Side chains at the interface of a minibinder and dynein light chain roadblock

The target was the metazoan dynein light chain roadblock: MSEVEETLKRIQSHKGVLGVIVVNQEGIPIRTTMDNATTVQYAGLLHSLTAKTRVTVRDLDPMNELYFLRIRTKKHEIMVAPDKDYLLIVVQNPSSNS

The starting design was a helical minibinder of 83 residues: DEVKEALEDVIEELDYYLEEAEEKAENGNDGVNVEDAKIIKEMADDLEEEAIEEDDEEEKKLLVMLIRILAKQFYYEVFYYSN

In silico complex, binder last:
Amino acid sequence: MSEVEETLKRIQSHKGVLGVIVVNQEGIPIRTTMDNATTVQYAGLLHSLTAKTRVTVRDLDPMNELYFLRIRTKKHEIMVAPDKDYLLIVVQNPSSNS
Amino acid sequence: DEVKEALEDVIEELDYYLEEAEEKAENGNDGVNVEDAKIIKEMADDLEEEAIEEDDEEEKKLLVMLIRILAKQFYYEVFYYSN
Repeated sequence: MSEVEETLKRIQSHKGVLGVIVVNQEGIPIRTTMDNATTVQYAGLLHSLTAKTRVTVRDLDPMNELYFLRIRTKKHEIMVAPDKDYLLIVVQNPSSNS
Repeated sequence: DEVKEALEDVIEELDYYLEEAEEKAENGNDGVNVEDAKIIKEMADDLEEEAIEEDDEEEKKLLVMLIRILAKQFYYEVFYYSN
């Protein structure tokens, strides 16, 4: 139990990381370092977007698979890493040089 | 079982990636960050040890997921971003 939480804290401690969320196959957040409202909003929207992105990648090349989805916005950079039954979502300050 | 096999596969993959990073550094390739690779491998080894001892099947799956993502992040950061 504490090792998963400790690893999420290590990720959270990296410079520029604002939050870390783990989402299950159904889009339900199961671990988070962010407030509940933000967690639920991000989990639902990014789970839906990731599912469509995986389909798009497979439609472009059936032998391919989605490794990372990175979204750069005015305020944040969001990294989504799907792995089997889970998604890891990392919300960061946008940084290209530091 | 399935968790044990997944762990063995991922750790072997990480060992392979670390070996590649060390070879590139020995060949004078300054773009390879061997120190970060070692830190990531150490984290993965710690998580593997905990996953083996974990009784809760769901926690085991979460630990395996974290190890896999660390391996993908390592490969991406060391070989893709640095080029």

The site spanned a target helix bearing E3, V4, T7 and R10, and neighbouring strands bearing V22, I30, R31, A81, D83, Y86 and L88. Binder helix 2 lay against the target helix, while binder helix 3 supplied the nonpolar L62, L63, M65, L66 and I69, flanked by salt bridges. None of these binders was made or assayed; structures and outcomes alike were computed.

In this binder, M65Q/R68L/Q73N reduced predicted binding. Binder M65 had rested on target V22, D83 and Y86, R68 had paired with target D83, and Q73 had only grazed target F68. The mutant had no reliable modelled placement. A polar amide in a largely nonpolar patch and a lost salt bridge were both plausible costs.

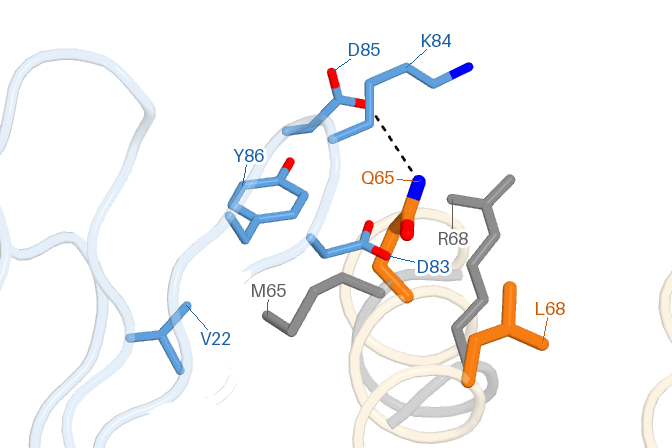
M65Q and R68L near target V22, D83, K84 and Y86, with old side chains in gray, new ones in orange and target residues in blue. Dashes in these pictures mark polar contacts in a single prediction; a bond that most other predictions lack is treated as absent in the text.

The L47A/E54F/I69T/Y81F variant was predicted to bind more weakly than the running best, still the starting design. Binder L47 had touched target T7, I69 had met target A81, D83 and L88, and Y81 had hydrogen-bonded to target R70. Binder E54 had no lasting partner. The new contacts were uncertain, but smaller side chains or the missing hydroxyl could have mattered.

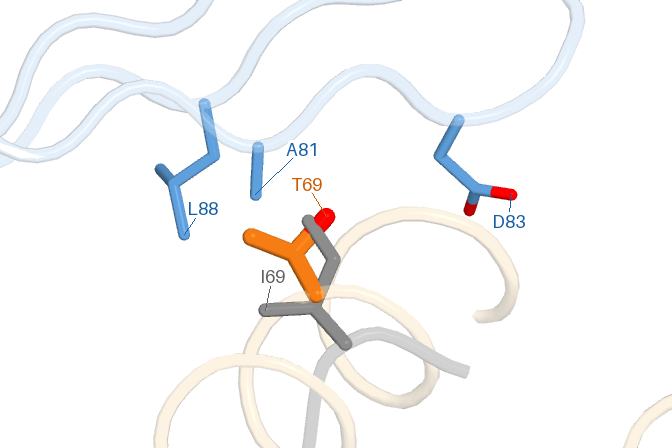
I69T beside target A81, D83 and L88.

E50T/L62H/L66V/R68K made modelled binding weaker. Binder L62 had nestled among target V4, I30 and Y86, and L66 against target V4 and T7. No dependable complex emerged. Polar histidine and shorter valine may have filled these spaces poorly, although the swaps facing target E3 and D83 could also have contributed.

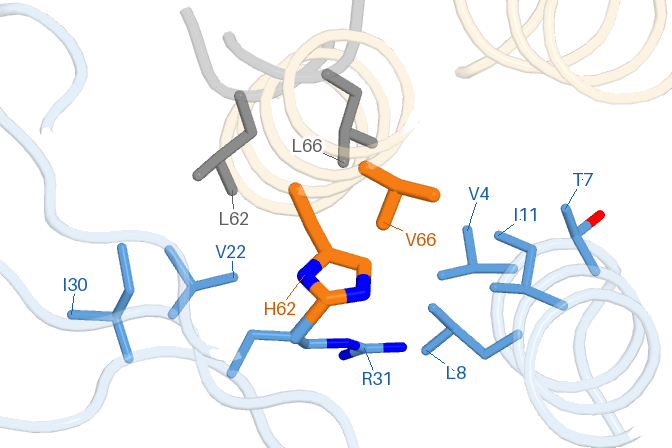
L62H and L66V among target V4, T7, V22 and I30.

L47D/E50D/L63F/L66I appeared detrimental to predicted binding. The original residues had all faced the target helix at E3, V4 or T7. The mutant's position was unresolved, but a new carboxylate near acidic target E3 and reshaped side chains over target V4 were possible liabilities.

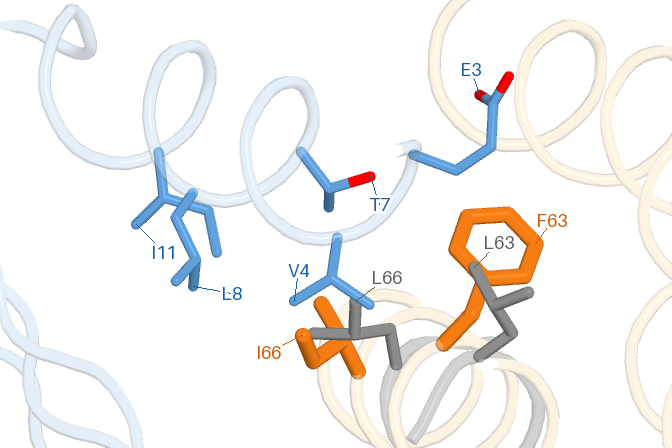
L66I and L63F along target E3, V4 and T7.

Against the target, the R68Y variant was predicted to perform worse than the running best. Binder R68 had formed a salt bridge with target D83, despite lying near the positive target K84. Tyrosine's contacts could not be assigned, but this lone swap suggested that the bridge was worth more than relief from that repulsion.

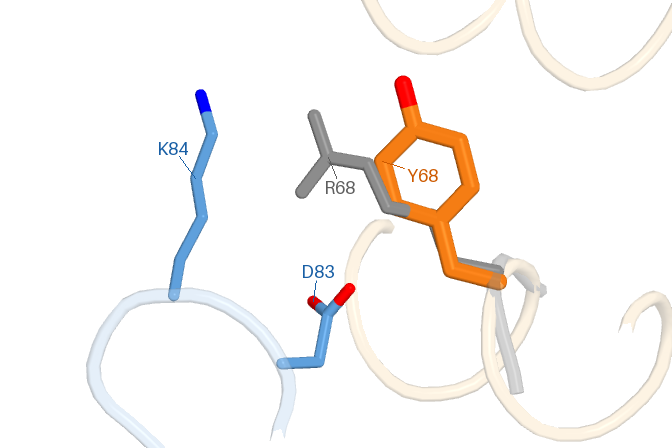
R68Y, laid onto the earlier design's pose, beside target D83 and K84.

In this binder, M43Y/L62D/K72V reduced computed binding. Binder M43 had leaned on target R10, while K72 had touched target F68 and hydrogen-bonded to the backbone of target P82. The resulting complex was uncertain. Valine's side chain cannot donate that bond, and aspartate at binder position 62 would put a charge against target V4 and I30, where shedding water would be costly.

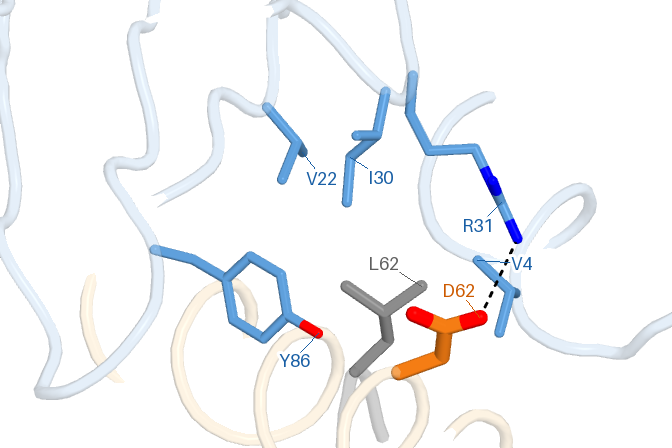
L62D facing target V4, I30 and Y86.

The M65F variant was a stronger predicted binder than the running best. Methionine had contacted target V22, D83 and Y86; phenylalanine gave up V22, kept the others and reached target L87 and L88. Binder I69 lost target L88, and binder R68 lost its packing against target D83. The broad, rigid ring probably covered the strand better than a flexible chain had. This mutant became the running best.

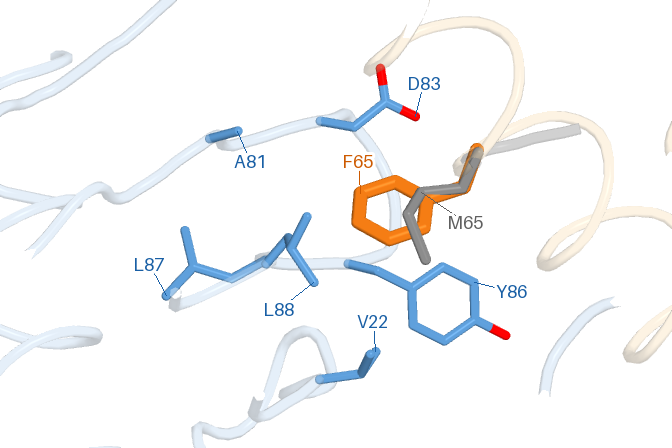
M65F against target V22, D83, Y86, L87 and L88.

L63Y/F65Y/S82D made predicted binding much weaker. Binder L63 had covered target V4 and F65 had lain along the target strand, while binder S82 had no regular contact. No trustworthy arrangement was found. Burying a hydroxyl at position 65 or crowding target V4 with a larger ring might explain the loss.

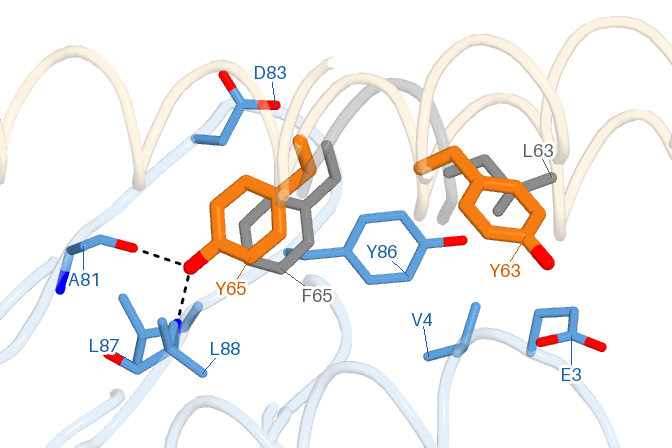
F65Y and L63Y near target V4, D83, Y86 and L88.

I11M/M43F/E50K/K61R appeared beneficial to modelled binding. Binder F43 kept methionine's contacts with target T7 and R10 and added target I11. Binder E50 had sat beside the like-charged target E3, whereas K50 formed salt bridges with target E3 and E6. Binder position 11 stayed off the interface, and R61 only brushed target Y86. Charge reversal and wider packing were both likely contributors, though neither was isolated. All four swaps were carried forward.

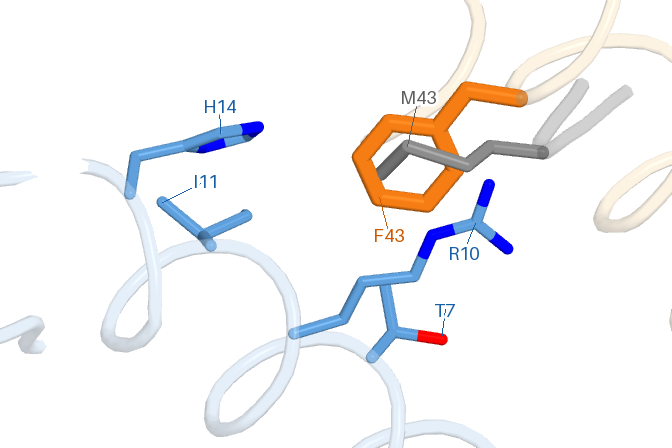
M43F beside target T7, R10, I11 and H14.

Against the target, the Q73M variant was expected to perform on par with the running best. Glutamine had skimmed target F68 and methionine settled against it, so an added contact brought no evident gain. The swap was not kept.

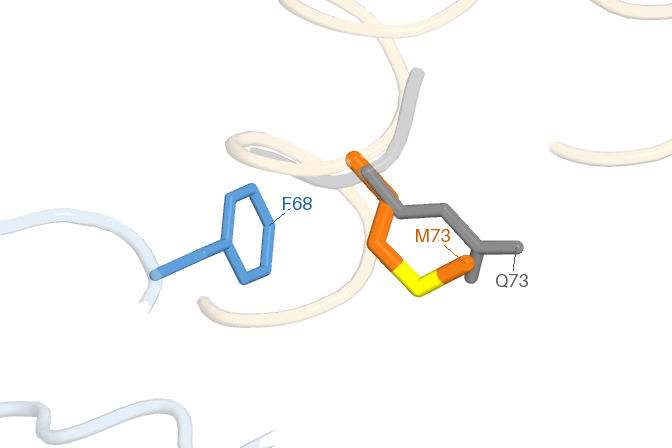
Q73M next to target F68.

In this binder, D46Q/E59Y/L62Y/R68Y sharply reduced predicted binding. Binder D46, E59 and R68 had formed salt bridges with target R10, R31 and D83, respectively. The mutant could not be placed reliably. Neutralizing those binder residues, along with putting a bulky ring between target V4 and I30, may have compounded the damage.

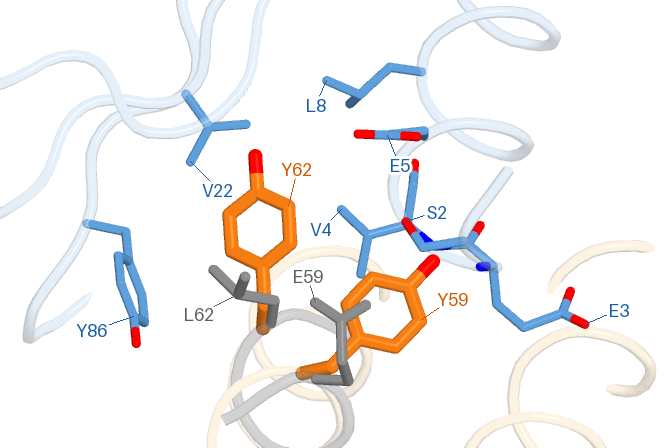
L62Y and E59Y, laid onto the earlier design's pose, near target S2, V4, V22 and Y86.

The F43Y/D46E/L62I/I69V variant was a weaker modelled binder than the running best. Binder Y43 held target R10 but lost T7 and I11, and binder L66 lost target L8. The other swapped residues kept their partners. Thinner packing on the target helix was a reasonable explanation, though no single swap could be blamed.

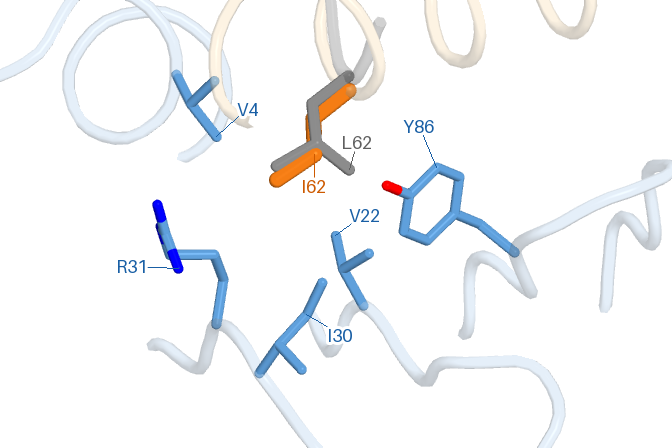
L62I among target V4, V22, I30, R31 and Y86.

E2A/D15R/L62I made no appreciable difference to predicted binding. Binder positions 2 and 15 lay in helix 1, without stable target contacts. Isoleucine met target V4, I30 and Y86 as leucine had, suggesting that either shape fitted. The running best stayed as it was.

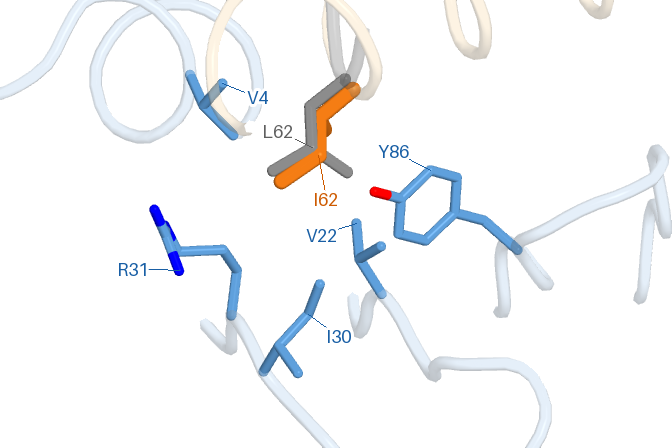
L62I beside target V4, I30 and Y86.

E53K/E54T/L62I appeared beneficial to computed binding. Binder E53 had lacked a steady partner, but K53 formed a salt bridge with target E3, which binder position 54 still only grazed. Binder I62 added target R31. Elsewhere, binder E42 paired with target R10, and binder E59 traded its bridge to target R31 for a hydrogen bond to target S2 and contact with target V4. Since L62I had brought no gain in other company, the charge changes near target E3 seemed the likelier cause. All three swaps were carried forward.

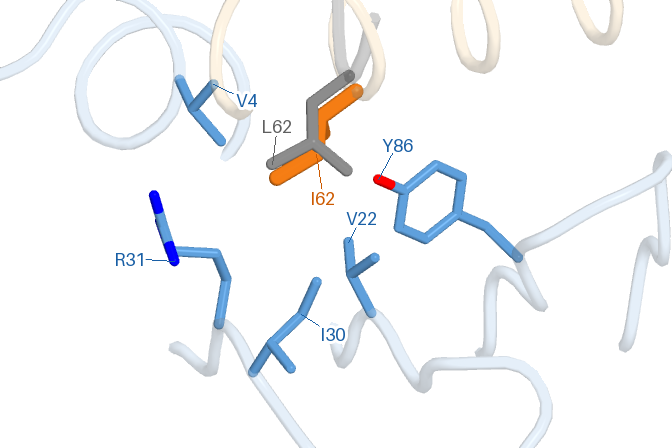
L62I with target V4, I30, R31 and Y86.

Against the target, the E59K/L63S/Q73F variant was predicted to perform far worse than the running best. Binder E59 had engaged target S2 and, with binder L63, covered target V4, while binder Q73 had hardly reached target F68. The new geometry was unsettled. Small, polar serine may have uncovered V4, and lysine may have been repelled by target R31.

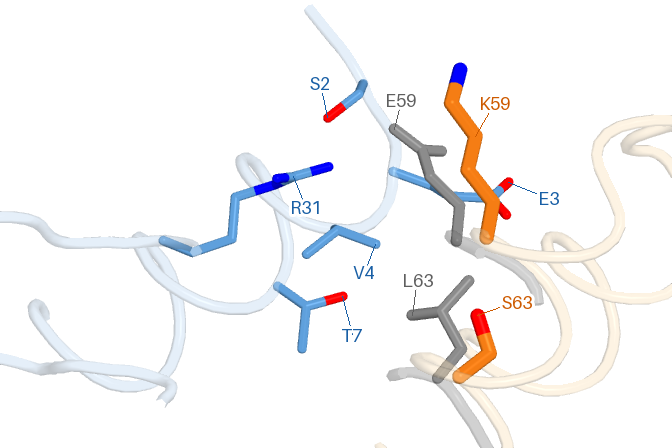
E59K and L63S near target S2, V4 and R31.

In this binder, K4E/D9E/D36E/Q73M left predicted binding about the same. The first three positions made no persistent target contact before or after, and binder M73 again lay against target F68 without apparent benefit. These swaps were dropped.

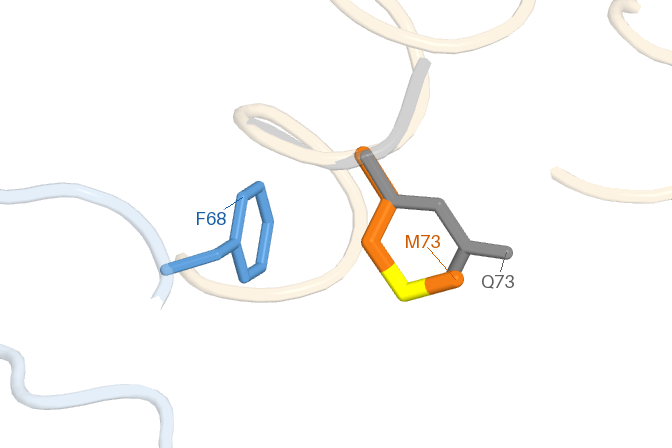
Q73M beside target F68.

The best design overall combined I11M/M43F/E50K/E53K/E54T/K61R/L62I/M65F and was predicted to bind far better than the start: DEVKEALEDVMEELDYYLEEAEEKAENGNDGVNVEDAKIIKEFADDLEEKAIKTDDEEEKRILVFLIRILAKQFYYEVFYYSN

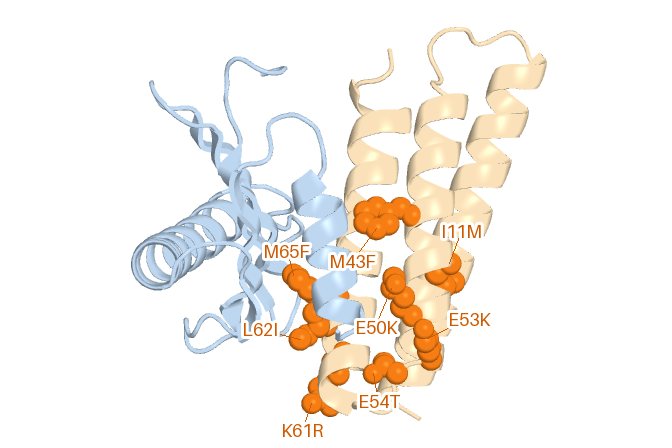
The final complex, with the target in pale blue, the binder in pale orange and side chains that differ from the start as orange spheres.

For this target, the predictions favored a nonpolar core on binder helix 3, above all phenylalanine at 65 against the target strand, the only gain traced to a single swap. Leucine or isoleucine suited position 62, and the best designs retained L63, L66 and I69. On binder helix 2, they favored designs with phenylalanine at 43, lysines at 50 and 53 facing the target's acidic E3/E6 patch, and acids at 42 and 46 facing target R10. They also favored keeping binder R68 opposite target D83.

The predictions disfavored mutants that put polar or charged residues in the core, placed tyrosine at binder positions 43, 62, 63 or 65, or removed the charges that paired with the target, although most of that evidence came from combined swaps. Extra packing from methionine at binder position 73 offered no predicted advantage.